Side-chain swaps in a minibinder against a DUF985 domain-containing protein

The target was a DUF985 domain-containing protein from Actinomycetes, possibly a single domain of it: MTKDQAALPEWAQPLGLTPHPEGGWYAETWRSELILPAASLPGYDGDRAAGTAIYFVLLPGEESAWHTVRGAEMWLFHRGAPVELDLGGDGAVPIGVGPTGIEHTETIVVGPDIAAGHRPQALVPPGHWQRARAVGTEAALVSCVVVPGFDFADFRLA

The starting design was an 89-residue minibinder: HKMSKAAKRFLRVLEWKIRESLKQARKEKKKGRPKPKHLKVELIAIDEGATFEVDVIIDKDNNVKILGLEALSEDVKQDVIDLINEKFG

Predicted complex (target, then binder):
């Protein structure tokens, strides 16, 4: 499946975004030059950068499918639509019940309206299932920071 | 043969992990630090009640090999072989 850059809003086109297999669009903006050795990282299969960051964009109605990342992941709101972020626990599959769908343990709205209960930042604990969607008619821009830094071996998709 | 939604998603994540791992491997080789890489690629197809999984080996010369094909259905196995030959062969 090929996604067209013209599908992005004009403000997002200069960000160098590419499609993510989970859904949405990303570009890595930072990778720490400090390297953590595997010996100091229980549960990791090799060295990791101390941290990484990406821009992440969800178009209206676009979803980041259920996935896990081995490290902790912080979502930080920048602009556009609020993002509904669902957490699905740390089991082998996201917590789910019944024939019509998957139940999840928590939903956080990542967004700017603190009075409405939005959180401008949200933490996904290490290895927890997460999925997300932009709410409304605008694209959403966030940053995602992963600590220890992201490696493709750390990523599981459902 | 028509590919299921889950198989399409599996091949997408497989291609992505191989492509990004090769980018990293090429950078390390330019710095004189080539090393083999072994990664597991899986998709847990919750809605279909299935799991797709292979192991990917990238050697010091950046050749790609896939292990675990025998556990896939024949159609998905062939789709993986076709992907590797087309994109990474």
């Amino acid at each position: 499946m090929t996604k067209d850059q013209a599908a992005l809003p004009e403000w997002a086109q200069p960000l160098g975004l590419t499609p993510h297999p989970e859904g949405g669009w990303y570009a890595e903006t930072w990778r720490s030059e400090l390297i953590l050795p595997a010996a100091s990282l229980p549960g990791y299969d090799g060295d990791r950068a101390a941290g990484t960051a990406i821009y992440f964009v969800l178009l209206p109605g676009e979803e980041s499918a259920w996935h896990t990342v081995r490290g902790a992941e912080m979502w930080l709101f920048h602009r556009g639509a609020p993002v509904e972020l669902d957490l699905g626990g740390d089991g082998a599959v996201p917590i789910g019940v019944g024939p019509t769908g998957i139940e999840h343990t928590e939903t956080i709205v990542v967004g700017p309206d603190i009075a409405a209960g939005h959180r401008p930042q949200a933490l996904v604990p290490p290895g927890h299932w997460q999925r997300a969607r932009a709410v409304g008619t605008e694209a959403a821009l966030v940053s995602c920071v992963v600590v220890p830094g992201f490696d493709f071996a750390d990523f599981r998709l459902a | 043969h028509k590919m299921s939604k889950a198989a399409k998603r599996f091949l997408r994540v497989l291609e992505w992990k191989i492509r990004e791992s090769l980018k990293q491997a090429r950078k390390e080789k330019k710095k004189g630090r080539p090393k083999p890489k072994h990664l597991k690629v899986e998709l847990i197809a919750i809605d279909e009640g299935a799991t797709f999984e292979v192991d990917v080996i990238i050697d010091k010369d950046n050749n790609v090999k896939i292990l675990g094909l025998e556990a896939l259905s024949e159609d998905v196995k062939q789709d993986v072989i076709d992907l590797i030959n087309e994109k990474f062969g």

The site comprised target residues His20, Pro21 and Tyr26, the C-terminal stretch from Phe150 to Ala158, and a patch around Pro94 and Trp129. The binder met it with its first helix, its first strand and the loop that followed. Nothing here was measured; all structures and outcomes were computed. Each trial altered the best design so far, called the incumbent, and was judged against it.

Trial 1. The binder's first strand received valine in place of Leu43 and methionine in place of Ile44. Leu43 had rested on target Leu157 and Ala158, while Ile44 had touched target Trp129 and Ala158 and shared a backbone hydrogen bond with Leu157. So edited, the binder was predicted to bind less strongly, and the incumbent stood. Val43 only grazed target Leu157, Met44 kept Trp129 alone, and binder Ile46 left target Pro94. Weakened strand pairing was a plausible cause, though neither swap could be blamed individually.

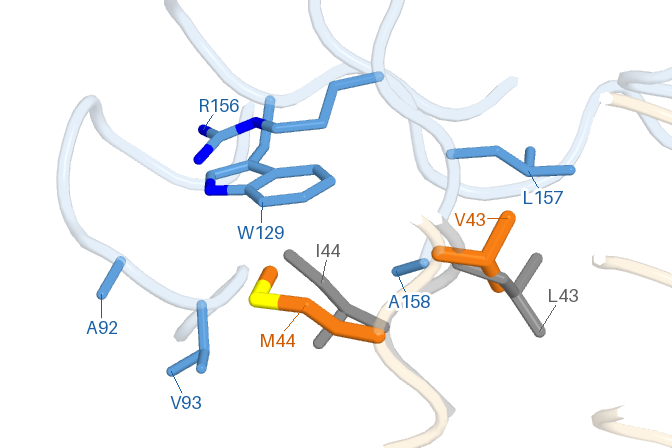
Valine in place of Leu43 and methionine in place of Ile44, near target Trp129, Leu157 and Ala158, with old side chains gray, new ones orange and target residues blue. Only one of the repeated predictions is pictured each time, with dashes for its possible hydrogen bonds; the description keeps to bonds found in a majority of the models.

Trial 2. Lysine was put in place of His38, a strand residue without steady target contact, and leucine in place of Ile46, a loop residue lying against target Pro94, Ile102 and Ala158. This variant was expected to bind more avidly than the incumbent, and both swaps were carried forward. Lys38 likewise made no lasting contact, whereas Leu46 kept target Pro94 and Ala158 and exchanged Ile102 for Val93. Leucine may have fitted this nonpolar patch better, but the swaps were not separated.

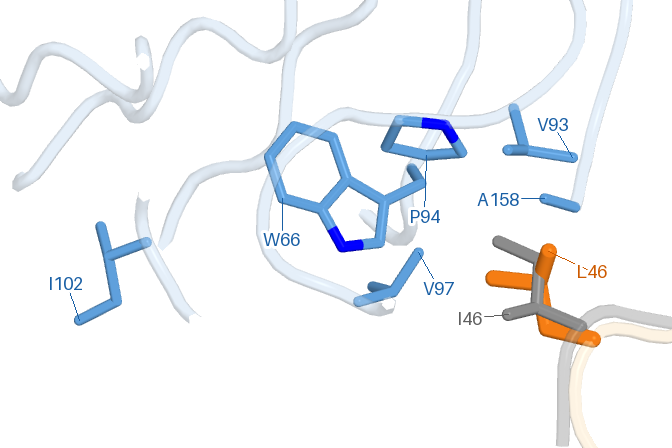
Leucine in place of Ile46, with target Val93, Pro94, Ile102 and Ala158.

Trial 3. The first helix took asparagine in place of Ser21, which had only brushed target Phe152. Versus the incumbent, the variant was predicted to bind far worse, and it was dropped. Asn21 touched Phe152 just as lightly, so the contacts did not explain the loss. The position may have had little room for a larger side chain.

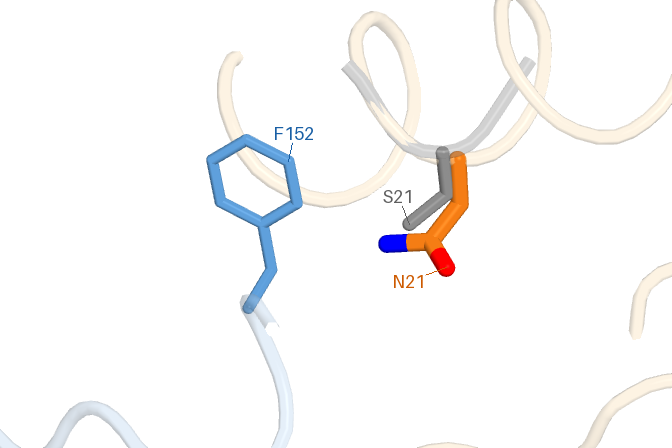
Asparagine in place of Ser21, beside target Phe152.

Trial 4. Further along that helix, leucine went in place of Gln24, which had scarcely reached target Asp151. Following this swap, the binder was predicted to bind more tightly and became the incumbent. Leu24 settled against target Arg31 and Phe152, and binder Leu39 gained contact with target Ala153. The nonpolar side chain probably extended the hydrophobic cover around the target's Phe152 ring.

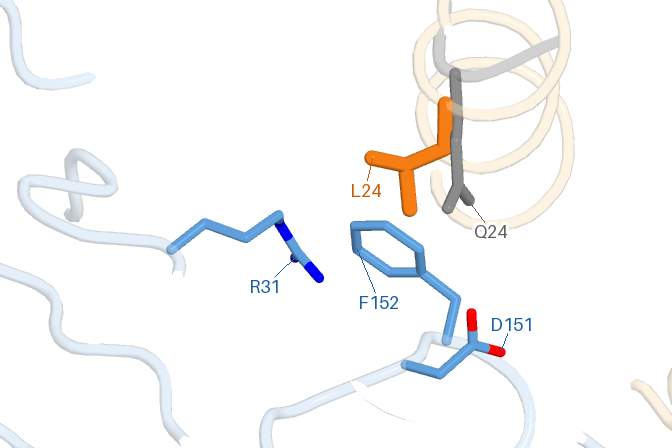
Leucine in place of Gln24, with target Arg31, Asp151 and Phe152.

Trial 5. Phenylalanine was tried in place of Trp16, a helix residue that had touched target His20, Pro21, Tyr26, Phe150, Phe152 and Phe155 and hydrogen-bonded to Tyr26. As modelled, this sequence bound far more loosely, and it was discarded. Phe16 reached only target Pro21, Tyr26 and Phe152, and binder Val13 lost target Phe155. The smaller ring presumably left this aromatic pocket underfilled, and it lacked the indole NH needed for the hydrogen bond.

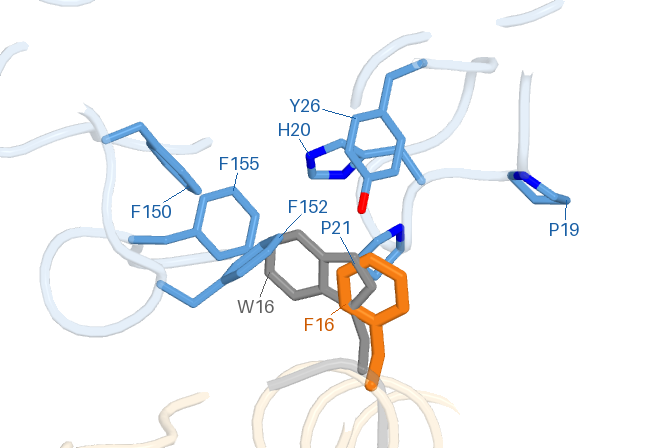
Phenylalanine in place of Trp16, among target His20, Pro21, Tyr26, Phe150, Phe152 and Phe155.

Trial 6. The strand received leucine in place of Ile44, which had lain against target Trp129 and Ala158 and paired with the Leu157 backbone. With this swap, the binder was predicted to bind about as strongly, and the incumbent was retained. Leu44 preserved all those contacts, suggesting that either isomer suited the position.

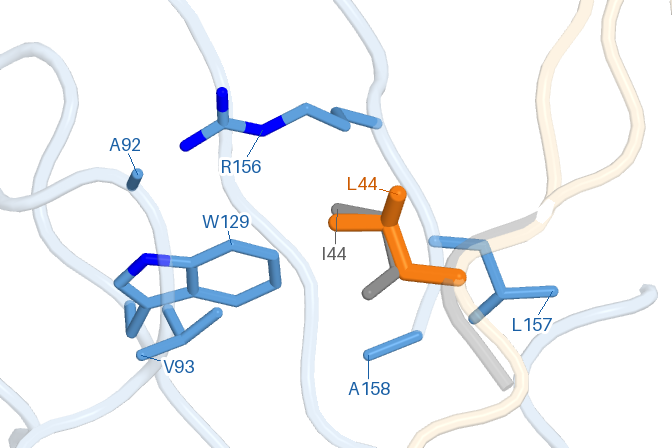
Leucine in place of Ile44, with target Trp129, Leu157 and Ala158.

Trial 7. Phenylalanine in place of Trp16 was combined with valine in place of Ser21. The old helix residues had, respectively, filled the target's aromatic pocket and skimmed its Phe152. The variant was expected to bind far less avidly than the incumbent and was set aside. It could not be placed reliably on the target, so its contacts were unknown. Phe16 had been very costly alone, which left the part played by valine unresolved.

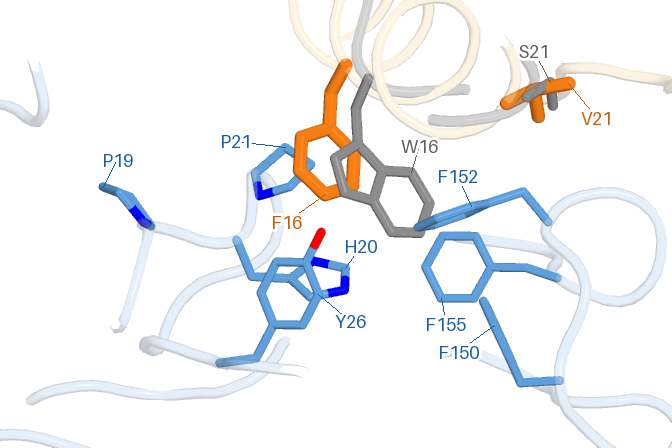
Phenylalanine in place of Trp16 and valine in place of Ser21, with target Pro21, Tyr26, Phe152 and Phe155.

Trial 8. Methionine went in place of Glu42, a strand residue that lay against target Arg156 and had formed a salt bridge with it in the starting design. Against the incumbent, computed binding was worse, and glutamate stayed. Met42 made only glancing contact with target Arg156 and Leu157. A neutral side chain probably forfeited the attraction to the positively charged arginine.

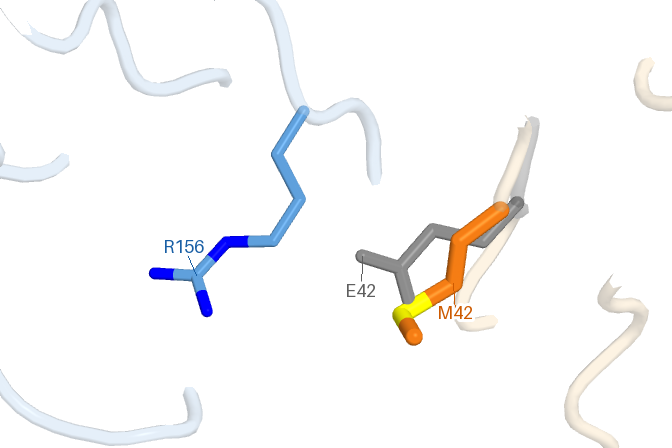
Methionine in place of Glu42, beside target Arg156.

Trial 9. Alanine was put in place of Leu24, and leucine in place of Ile44. On the helix, Leu24 had touched target Arg31 and Phe152; on the strand, Ile44 had engaged target Trp129, Leu157 and Ala158. After these swaps, the binder was predicted to bind far less tightly, and neither was kept. Leu44 maintained the strand contacts, but Ala24 had no stable partner, and binder Leu39 lost target Ala153. Since Leu44 alone had made little difference, the likely cause was that alanine was too short to reach the target.

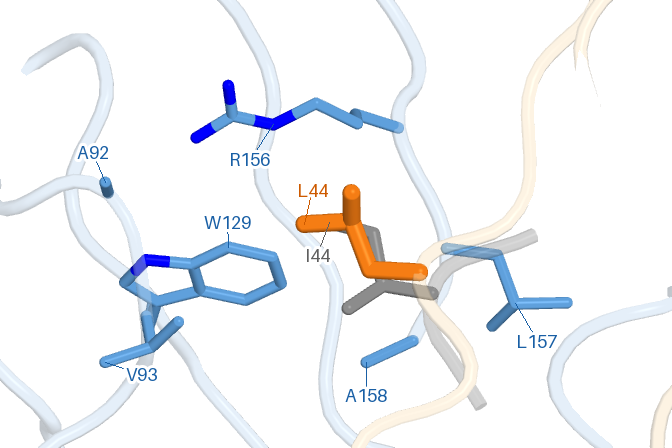
Leucine in place of Ile44, one of the paired swaps, with target Trp129, Leu157 and Ala158.

Trial 10. The strand took methionine in place of Leu43, which had rested on target Leu157. The resulting sequence bound more loosely in the prediction and was not adopted. Met43 touched both target Leu157 and Ala158, yet binder Leu24 lost target Arg31. The longer, more flexible chain may have shifted the binder's seating, offsetting a local gain with a loss elsewhere.

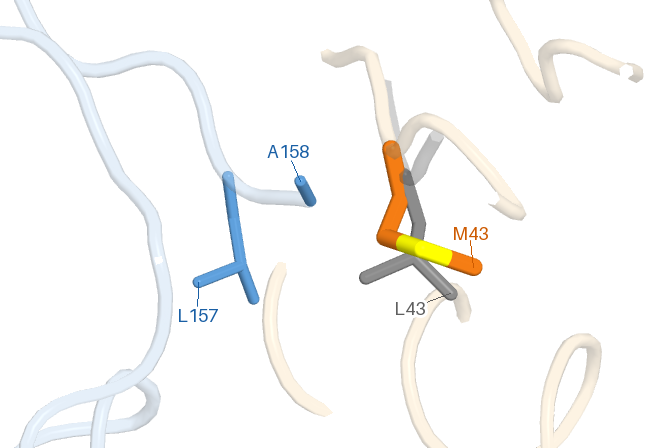
Methionine in place of Leu43, with target Leu157 and Ala158.

Trial 11. Arginine was introduced in place of Glu42, the strand residue lying against target Arg156. Edited this way, the binder was expected to bind far less strongly, and the incumbent remained. Arg42 brought a positive charge close to target Arg156, while binder Val13, Leu39 and Ile44 lost target Phe155, Phe152 and Trp129, respectively. Repulsion probably unsettled the wider interface, consistent with charge reversal costing more than neutral methionine had.

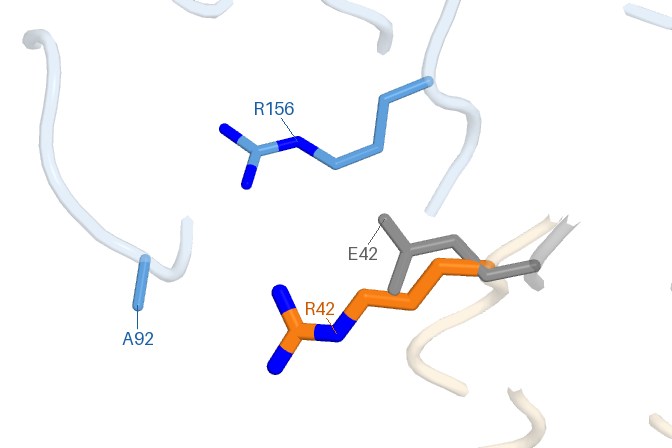
Arginine in place of Glu42, with target Ala92 and Arg156.

Trial 12. Methionine went in place of both Glu20, which had touched target Phe152 from the helix, and Ile44, which had met target Trp129, Ala158 and the Leu157 backbone. The variant was predicted to bind far less avidly than the incumbent and was rejected. Met20 still touched target Phe152, and Met44 kept Trp129 and the hydrogen bond but traded target Ala158 for Val93. Binder Val13 lost target Phe155, and binder Leu46 lost target Ala158. Looser packing around the target's C-terminus may have been responsible, but neither swap was tested alone.

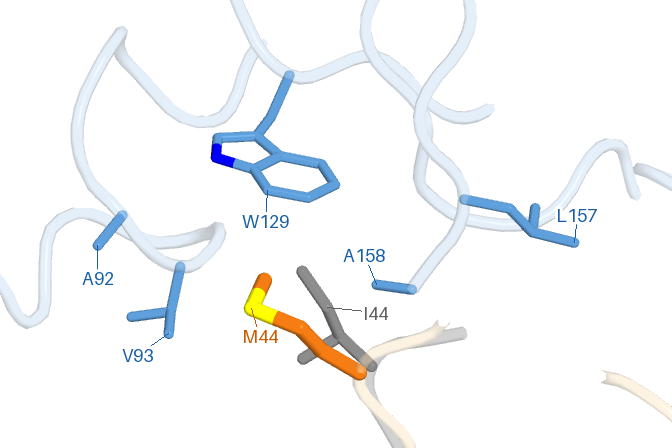
Methionine in place of Ile44, with target Val93, Trp129, Leu157 and Ala158.

Trial 13. Glutamate was put in place of Pro36, a loop residue with no persistent target contact. Relative to the incumbent, the variant was computed to bind better, and it took over. Glu36 had no steady partner either, so direct contacts offered no explanation. Removing the rigid proline may have relaxed the loop leading into the strand, or the added charge may have helped.

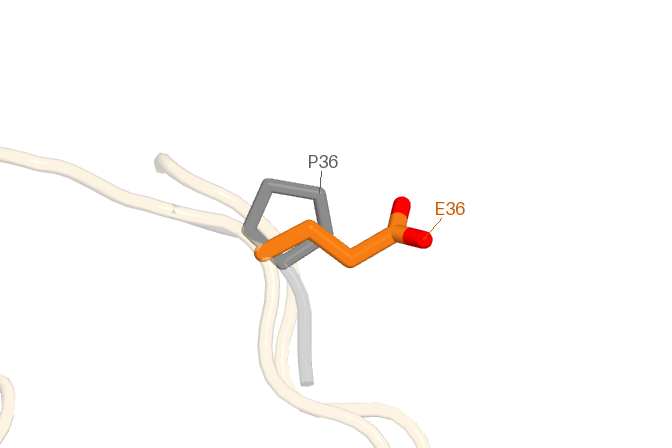
Glutamate in place of Pro36, with no target residue near enough to be drawn.

Trial 14. The strand received methionine in place of Leu43 and tyrosine in place of Ile44. Between them, the old residues had touched target Trp129, Leu157 and Ala158 and supplied the backbone hydrogen bond. Following these swaps, the binder was expected to bind far less tightly, and the incumbent stood. Met43 hardly reached target Leu157, and Tyr44 touched only target Val93, without the hydrogen bond. Binder Val13 lost target Pro21 and Phe155, and binder Leu24 lost target Arg31. The bulky tyrosine may have pried the strands apart, although Met43 had been unfavorable by itself.

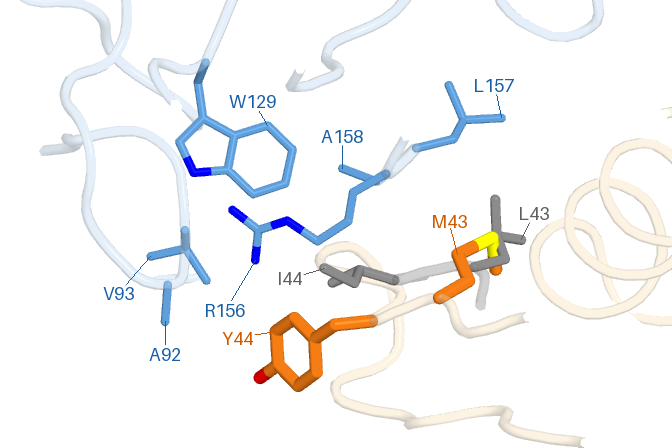
Methionine in place of Leu43 and tyrosine in place of Ile44, with target Val93, Trp129, Leu157 and Ala158.

Trial 15. Valine was tried in place of Leu46, the loop residue covering target Val93, Pro94 and Ala158. The sequence containing it bound more loosely as modelled, and leucine was retained. Val46 reached only target Val93, binder Glu42 lost its salt bridge to target Arg156, and binder Ile44 lost target Ala158. Valine seemed too short to span the patch and steady the adjoining strand.

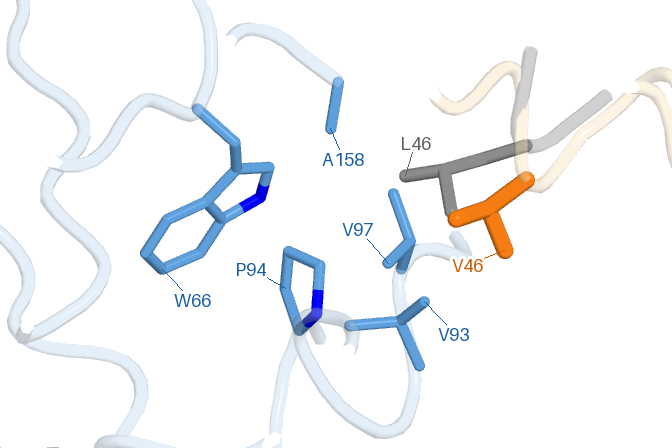
Valine in place of Leu46, with target Val93, Pro94 and Ala158.

Trial 16. The third strand took lysine in place of Leu67, which had made no regular contact with the target. Thus altered, the binder was predicted to bind about as strongly, and the incumbent was unchanged. Lys67 also stayed out of the interface, which probably explained the tolerance.

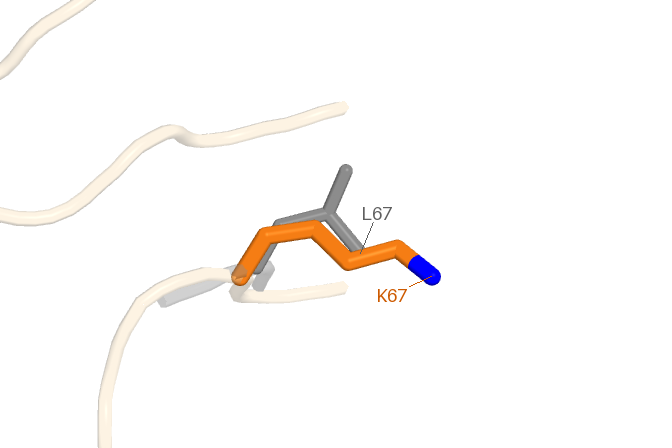
Lysine in place of Leu67, with no target residue close enough to show.

The best design overall came from trial 13: HKMSKAAKRFLRVLEWKIRESLKLARKEKKKGRPKEKKLKVELIALDEGATFEVDVIIDKDNNVKILGLEALSEDVKQDVIDLINEKFG

It carried leucine in place of Gln24, glutamate in place of Pro36, lysine in place of His38 and leucine in place of Ile46. It was predicted to bind far better than the starting design, and its interface was modelled with confidence. That interface included salt bridges from binder Lys31, Lys35 and Lys37 to target Glu33, Asp47 and Asp151, respectively.

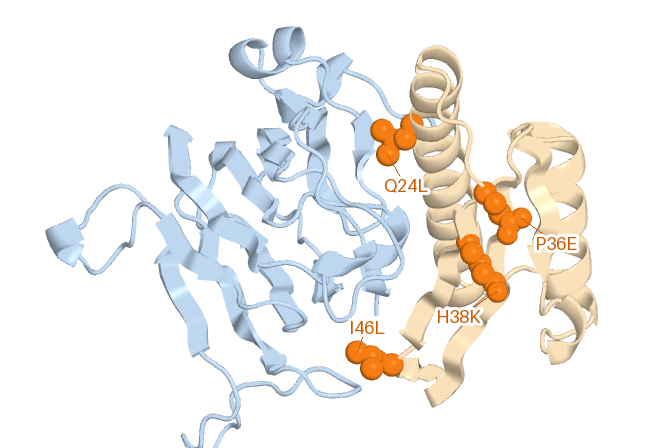
The final complex, with the target pale blue, the binder pale orange and the side chains that differ from the start as orange spheres.

On the binder's helix, the predictions favored tryptophan at position 16, filling the aromatic pocket and bonding to target Tyr26, and leucine at 24, covering target Arg31 and Phe152. Serine was preferred at 21. Binder Arg9 and Lys17 hydrogen-bonded to the target's C-terminal backbone and binder Val13 added nonpolar contact, but none of these was varied.

Along the binder's strand and its flanking loops, the predictions favored glutamate at 42 opposite target Arg156, leucine at 43, isoleucine or leucine at 44 with its backbone bond to target Leu157 intact, and leucine at 46 against target Val93 and Pro94. Glutamate was preferred to proline at 36, for no clear reason. They argued against smaller side chains at 16, 24 and 46, asparagine at 21, methionine at 43, and removing or especially reversing the charge at 42. Methionine and tyrosine at 44 were also suspect, although they appeared only alongside other swaps.